# Tuning a minibinder against a Tegunavirus glutaredoxin domain

The starting design is a helical minibinder of 80 residues. It rests its second and third helices, and the loop leading into the second, against a loop-rich surface of its target, a glutaredoxin domain-containing protein from Tegunavirus. All structures and binding effects here are model predictions, and experiments might show otherwise.

Target sequence: MIKVYGIPEEIHRCHACRTVKKLLDDVGASYEFIPVINKHGNDIIFDRELIKKLASLIGSKTLALSYPIVTFKNSPLNDLAALRSLLISLGHDSDLIEE

Starting design: MSEKEFKKVLKFVKKIAKPILIKLLKKMPGGVDFNDLQKIVKAVMRMVEKEFNFSKEEYEEIEEALIKFLIKFFDEYQNN

A model of the two together, with the target as the first chain:
């Protein structure tokens, strides 16, 4: 149910994307990583329809979004603290979450 | 907008974006993150919106082309 919309590291570094994935991996939470861009040979392909949906979801008037965008049951989590709180409410170990 | 006009605008936009990216690279010895590129895109697009009167779709195309350019420019900068 947790979805992480973000940038694949093979395309470009996204520190916040890596931080969120590491937190979820460390606590053993189930999540889906959904890339908003992909690389096909030398071409960079944007999932334009997905990015438009994400912009609408978070109330952005531009498509130049900050990643990752993390959702639970299709509702956006505003920051890392909201994600940590969710993980605690789902029963994950608070000692692992707060590292 | 014609393909010729689009390329002309994109060339203008790239000229603005390069110095901003280079300045940011000098400040961040660990490298530039994707979200930093998005900040550059936002800043440049605000300038474009002041100079041009395009449709929303046209601005979105310019925006996408700009981030693609910044990704490729960054890759070339690191490898040289």

Target residues are always labelled as such; all others belong to the binder. Phe34 sits among target Ile7, His12, Ile37 and Tyr67, while Asp33, Asn35 and Gln38 hydrogen-bond to the target's backbone. Helix 3 covers target Ile44 and Phe46, forms salt bridges with target Arg48 and Lys52, and brings Phe74 against target His12. This design is the first lead.

## 1. Position 32

Q: What happens on changing Val32 to Ala?

A: Predicted affinity holds about level, and the starting design remains the current lead. Either side chain only grazes target His12 and Arg13 from the binder's loop, so trimming it probably sacrifices little. Phe34 loses its backbone hydrogen bond to target His12 at no evident cost.

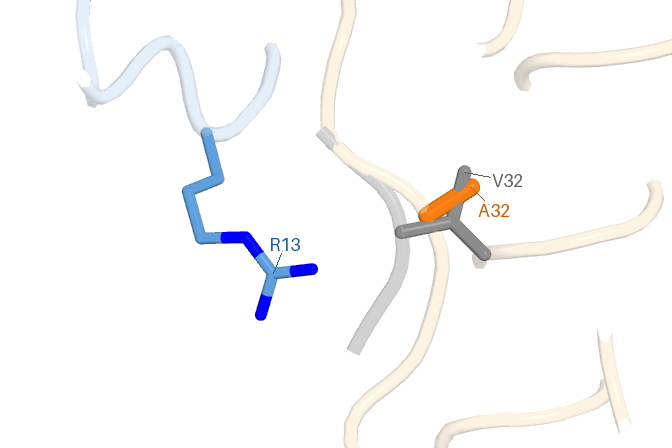
Val32 to Ala beside target Arg13, with the old side chain in gray, the new one in orange and target residues in blue. The close-ups each come from a single predicted structure, whose polar contacts are dashed; some don't hold up in repeat predictions, and the text doesn't count them.

## 2. Positions 37, 68 and 71

Q: How does a mutant with Leu37 to Ile, Lys68 to Ser and Ile71 to Glu fare?

A: The calculation has no real preference, so the lead stays. Ile37 draws back from target His12. In helix 3, Ser68 trades contacts with target Ile44 and Phe46 for a hydrogen bond to target Arg48. Glu71 leaves target His12 and Ile44 to lie against target Ile45 and Phe46, bonding to the latter's backbone and pairing with target Arg48. New polar contacts may offset the lost ones.

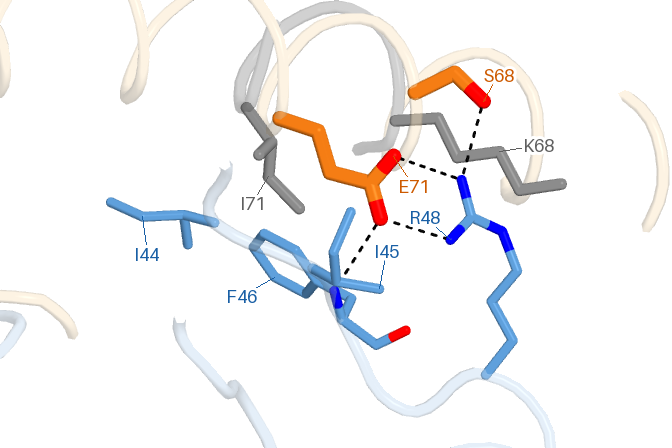
Ile71 to Glu and Lys68 to Ser near target Ile44, Ile45, Phe46 and Arg48, with the old binder laid onto the new pose.

## 3. Positions 30, 37 and 71

Q: What about Gly30 to Ala, Leu37 to Phe and Ile71 to Val?

A: The predicted effect is neutral, and none is kept. Ala30 preserves the loop's backbone hydrogen bond to target Arg13, and Phe37 meets target His12 as leucine does. The shorter Val71 loses target His12 but still reaches target Ile44.

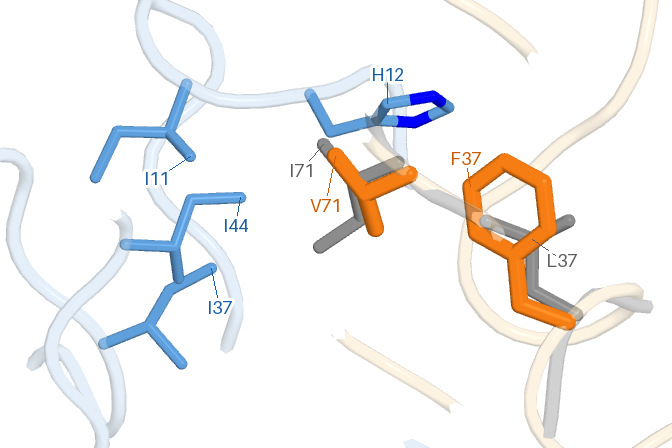
Ile71 to Val and Leu37 to Phe with target Ile11, His12, Ile37 and Ile44.

## 4. Positions 31, 34 and 61

Q: What comes of Gly31 to Gln, Phe34 to Tyr and Glu61 to Trp?

A: Predicted affinity falls. Gln31 has no lasting contact, and Tyr34 keeps the ring's packing but loses the backbone bond to target His12. Trp61 leans on target Arg48, while Glu60 loses its salt bridge and Val41 and Phe74 lose their packing. A hydroxyl may suit the largely nonpolar pocket poorly, though no single change can be blamed.

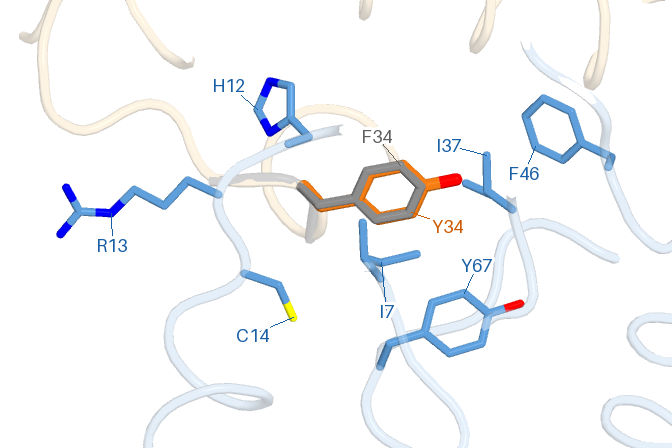
Phe34 to Tyr among target Ile7, His12, Ile37 and Tyr67.

## 5. Position 72

Q: Does changing Lys72 to Ile matter?

A: Predicted binding is much the same, and lysine stays. This helix 3 residue only brushes target Asn42, and isoleucine finds no stable partner. Some contacts of Asp33, Phe34 and Phe74 lapse without shifting the outcome.

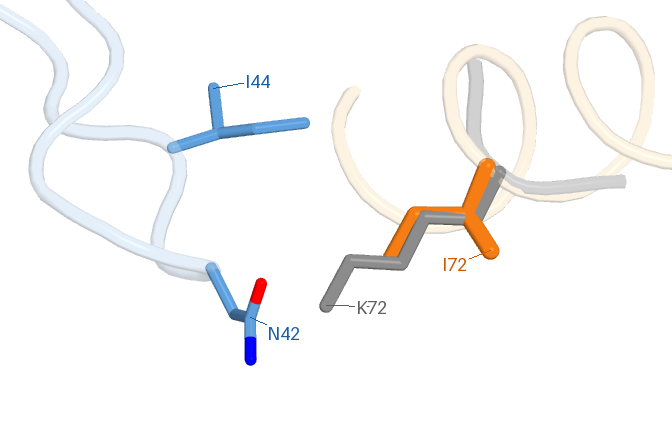
Lys72 to Ile near target Asn42 and Ile44.

## 6. Positions 34, 35 and 67

Q: How do Phe34 to Met, Asn35 to Thr and Ile67 to Met perform together?

A: This mutant is disfavored by the calculation. Met34 picks up target Cys14 but no longer reaches target Ile37 or Tyr67. Thr35 gives up both the contact with target Ser66 and the hydrogen bond to the backbone of target Tyr67. Since Met67 still covers target Phe46, the losses at the start of helix 2 seem the likelier cause.

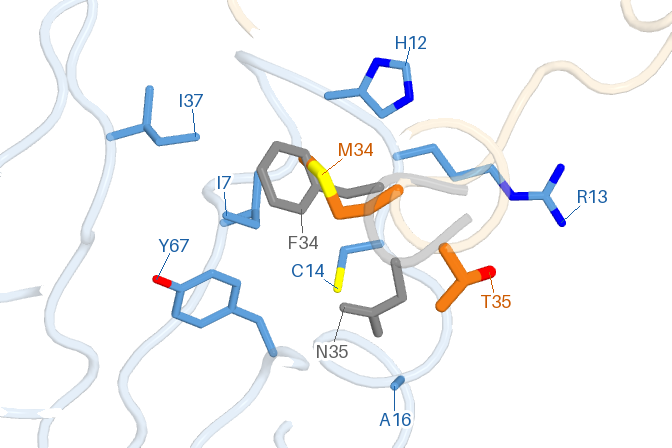
Phe34 to Met and Asn35 to Thr with target Ile7, His12, Cys14, Ile37 and Tyr67.

## 7. Positions 32, 34 and 68

Q: What follows from Val32 to Ile, Phe34 to Val and Lys68 to Glu?

A: The combination is predicted to weaken binding. Ile32 adds a backbone bond to target Arg13, but Val34 falls short of target Ile37 and Tyr67, and Glu68 loses the bond to the backbone of target Ile44. An underfilled pocket is plausible, although the charge reversal could also contribute.

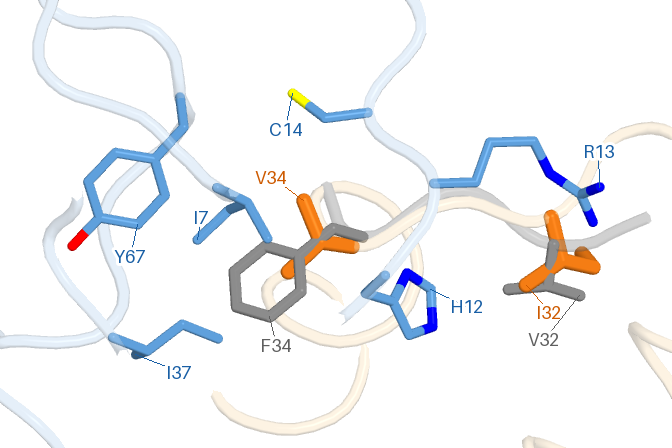
Phe34 to Val and Val32 to Ile with target Ile7, His12, Arg13, Ile37 and Tyr67.

## 8. Positions 4, 60 and 61

Q: What is the effect of Lys4 to Ala, Glu60 to Asp and Glu61 to Asp?

A: Predicted affinity rises, and this mutant becomes the current lead. Position 4, in helix 1, has no regular target partner. Asp60 stays against target Leu63 but loses the salt bridge to target Lys52, while Asp61 forms one with target Arg48, which Glu61 hardly meets. The shorter acid may place its charge better, but the changes are not tested separately. All three carry forward.

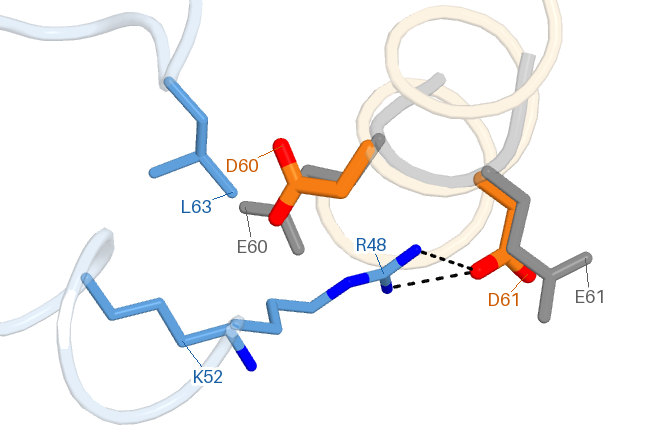
Glu60 to Asp and Glu61 to Asp with target Arg48, Lys52 and Leu63.

## 9. Positions 33, 63 and 72

Q: How does the new lead respond to Asp33 to Gln, Glu63 to Asn and Lys72 to Thr?

A: The predicted effect is negative. Asp33 bonds to the backbone of target Cys14 and His15, whereas Gln33 keeps only the latter bond. Asn63 loses glutamate's bond to the backbone of target Leu63, and Thr72 lets go of target Ile44. Carboxylates are good partners for backbone NH groups, which may explain why neutral amides serve less well.

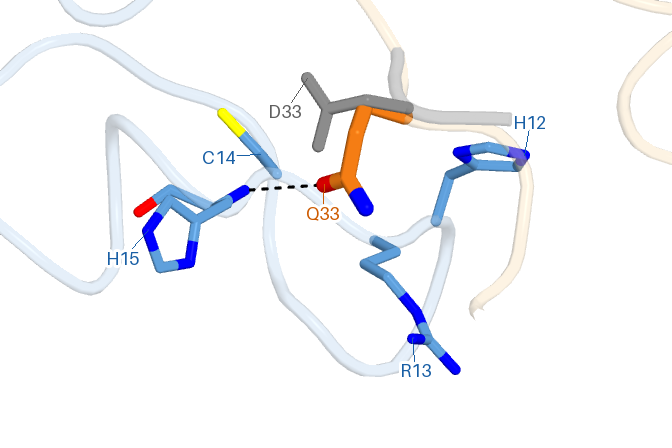
Asp33 to Gln beside target His12, Arg13, Cys14 and His15.

## 10. Position 63

Q: What does Glu63 to His do alone?

A: It lowers predicted affinity. Histidine still touches target Ala64 from helix 3, but loses the packing and the backbone hydrogen bond at target Leu63. This suggests that the target loop prefers a long, flexible hydrogen-bond acceptor.

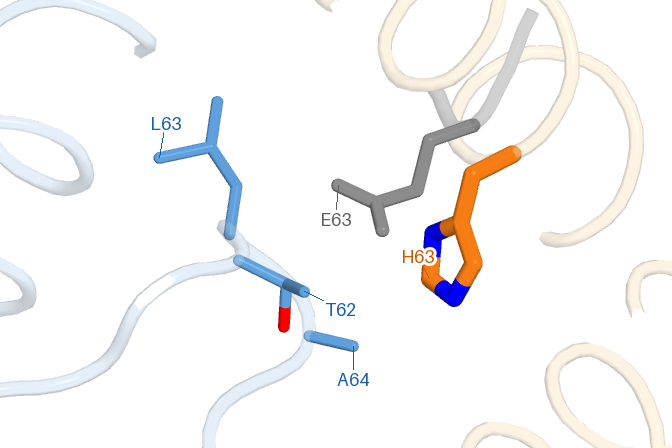
Glu63 to His beside target Thr62, Leu63 and Ala64.

## 11. Position 75

Q: And Asp75 to Gln?

A: The calculation rates it about equal to the current lead, which stands. Asp75, late in helix 3, skims target Lys39, while glutamine bonds to the backbone of target Ile11. The new bond may do little more than replace bonds to water.

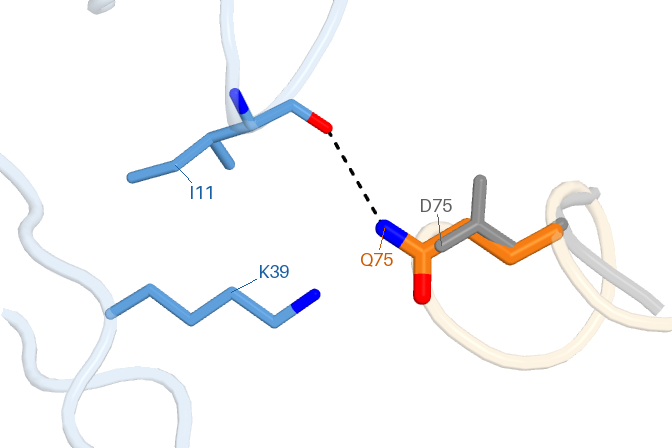
Asp75 to Gln with target Ile11 and Lys39.

## 12. Positions 57, 71 and 74

Q: What results from Glu57 to Met, Ile71 to Tyr and Phe74 to Ile?

A: The calculation disfavors this set. Uncharged Met57 cannot keep the salt bridges to target Arg48 and Lys52. Tyr71 gains contact with target His12 and a bond to the backbone of target Ile11, but Ile74 and Leu37 both slip away from target His12. Lost charge pairing and looser packing could each be responsible.

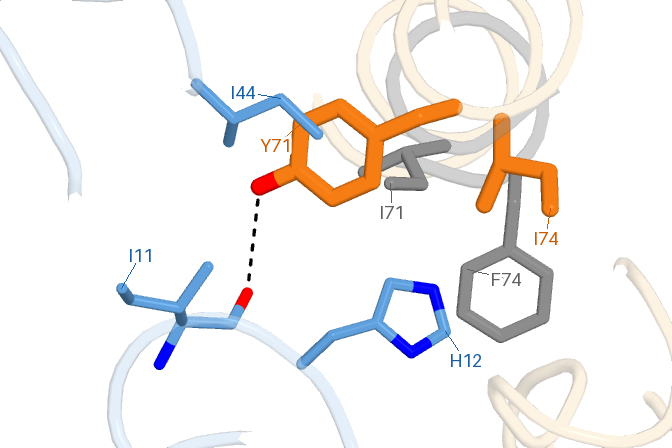
Ile71 to Tyr and Phe74 to Ile with target Ile11, His12 and Ile44.

## 13. Position 32

Q: How does Val32 to Ile fare by itself?

A: Predicted affinity hardly moves, so valine stays. The loop gains a backbone bond to target His12 without apparent benefit. This suggests that the decline in mutant 7 owes more to its other changes.

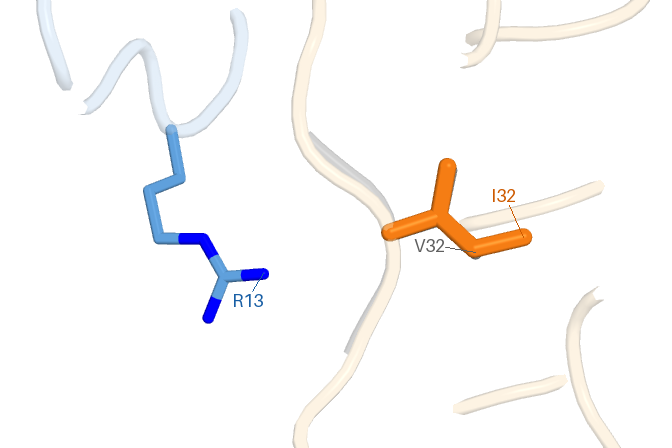
Val32 to Ile beside target Arg13.

## 14. Position 71

Q: What happens with Ile71 to Leu?

A: There is little predicted effect, and the change is not adopted. Leucine touches target His12 and Phe46 as well as target Ile44, but Lys68 and Lys72 lose contacts with that isoleucine. Packing seems to be redistributed with no net gain.

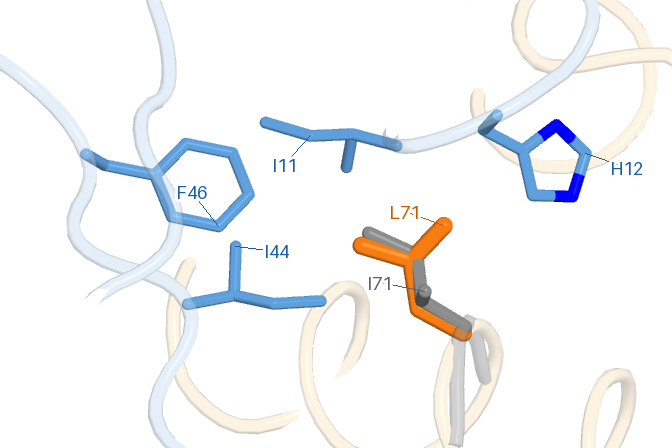
Ile71 to Leu among target Ile11, His12, Ile44 and Phe46.

## 15. Positions 33, 34 and 60

Q: What about Asp33 to Pro, Phe34 to Ile and Asp60 to Gln?

A: Predicted affinity falls sharply. The mutant cannot be placed reliably on the target, so its contacts are unknown. Proline lacks the carboxylate that engages the backbone of target Cys14 and His15, and isoleucine lacks the ring that fills the adjacent pocket. Removing both may undo the main anchor.

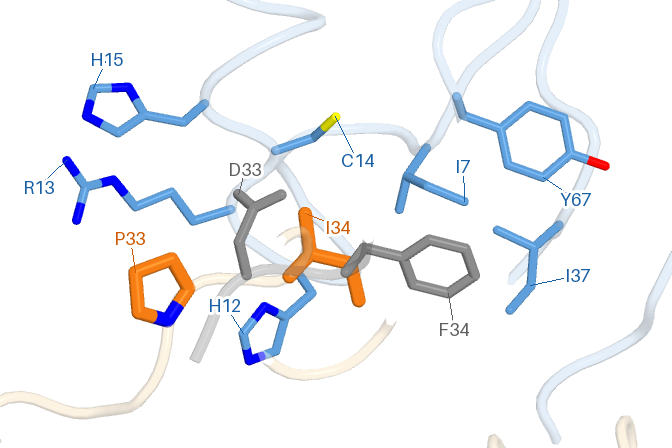
Phe34 to Ile and Asp33 to Pro with target Ile7, His12, Cys14, His15 and Tyr67.

## 16. Position 35

Q: How does the calculation treat Asn35 to Trp?

A: It is strongly disfavored. Asparagine lies against target Ser66 and bonds to the backbone of target Tyr67; tryptophan loses the bond and scarcely meets the serine. Further along helix 2, Gln38 and Lys42 lose target Ala64, suggesting that the bulky ring disturbs how the helix sits.

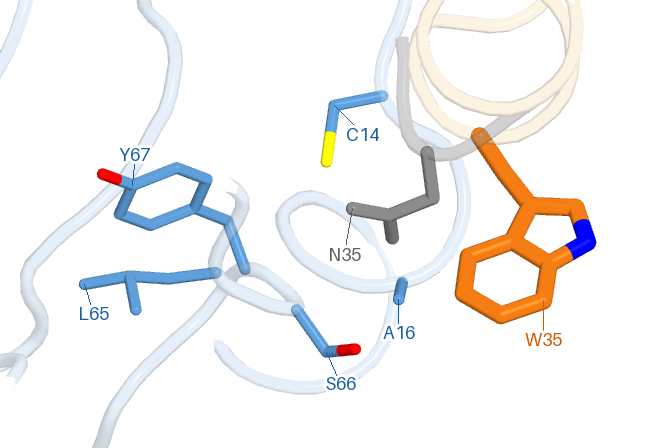
Asn35 to Trp near target Leu65, Ser66 and Tyr67.

## 17. Position 74

Q: What comes of Phe74 to His?

A: It is predicted to strengthen binding greatly, and the mutant becomes the current lead. Both rings rest against target His12 from late in helix 3. The backbone bond to that residue passes from Phe34 to Val32, while Phe34 loses target Ile37 and Lys72 loses target Ile44. These contacts do not explain so large a gain, though a smaller, more polar ring may suit the spot.

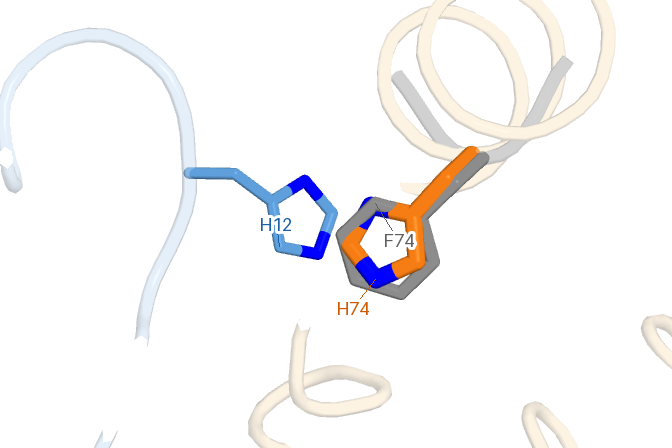
Phe74 to His against target His12.

## 18. Position 63

Q: What is the effect of Glu63 to Phe?

A: Predicted affinity drops, and glutamate stays. In the current lead it bonds to the backbone of target Leu63 and Ala64. Phenylalanine keeps the packing against target Ala64 but cannot make those bonds, again suggesting that packing alone is insufficient here.

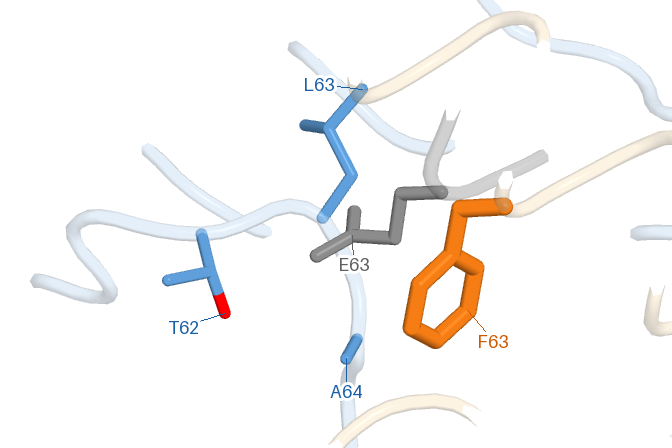
Glu63 to Phe beside target Thr62, Leu63 and Ala64.

## The best design and what the target wants

Mutant 17 is the best overall, with predicted binding far stronger than at the start. It carries Lys4 to Ala, Glu60 to Asp, Glu61 to Asp and Phe74 to His.

Final design: MSEAEFKKVLKFVKKIAKPILIKLLKKMPGGVDFNDLQKIVKAVMRMVEKEFNFSKEEYDDIEEALIKFLIKFHDEYQNN

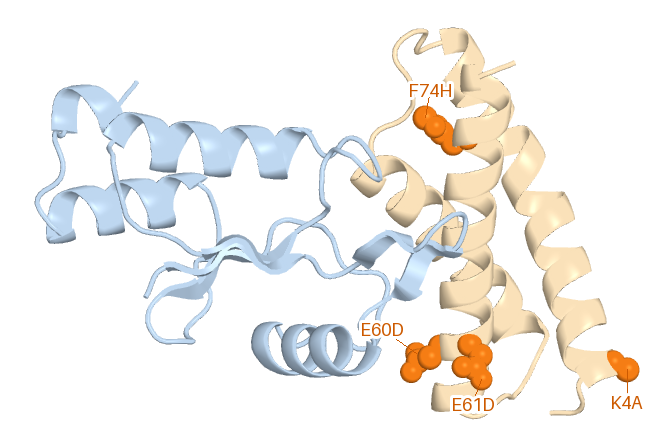
The final complex, with the target in pale blue, the binder in pale orange and side chains that differ from the start as orange spheres.

The predictions favor an anchor where the loop enters helix 2: a short acid at 33 for the backbone near target His15, phenylalanine at 34 among target Ile7, His12 and Tyr67, and a small amide at 35 for the backbone of target Tyr67. Every mutant altering this stretch is disfavored, although only position 35 is tested alone.

Along helix 3, they favor glutamate at 63 for the backbone of target Leu63 and Ala64, acids at 61 and 64 facing target Arg48, and histidine at 74 against target His12, the clearest single gain. Ile67, Lys68 and Ile71 cover target Ile44 and Phe46, with some freedom at 71. Positions 32, 37, 72 and 75 also accept changes with little predicted effect.

The calculations argue against bulk at 35, replacing the ring at 34, and removing acids that engage the target's backbone. An added contact does not by itself raise predicted affinity.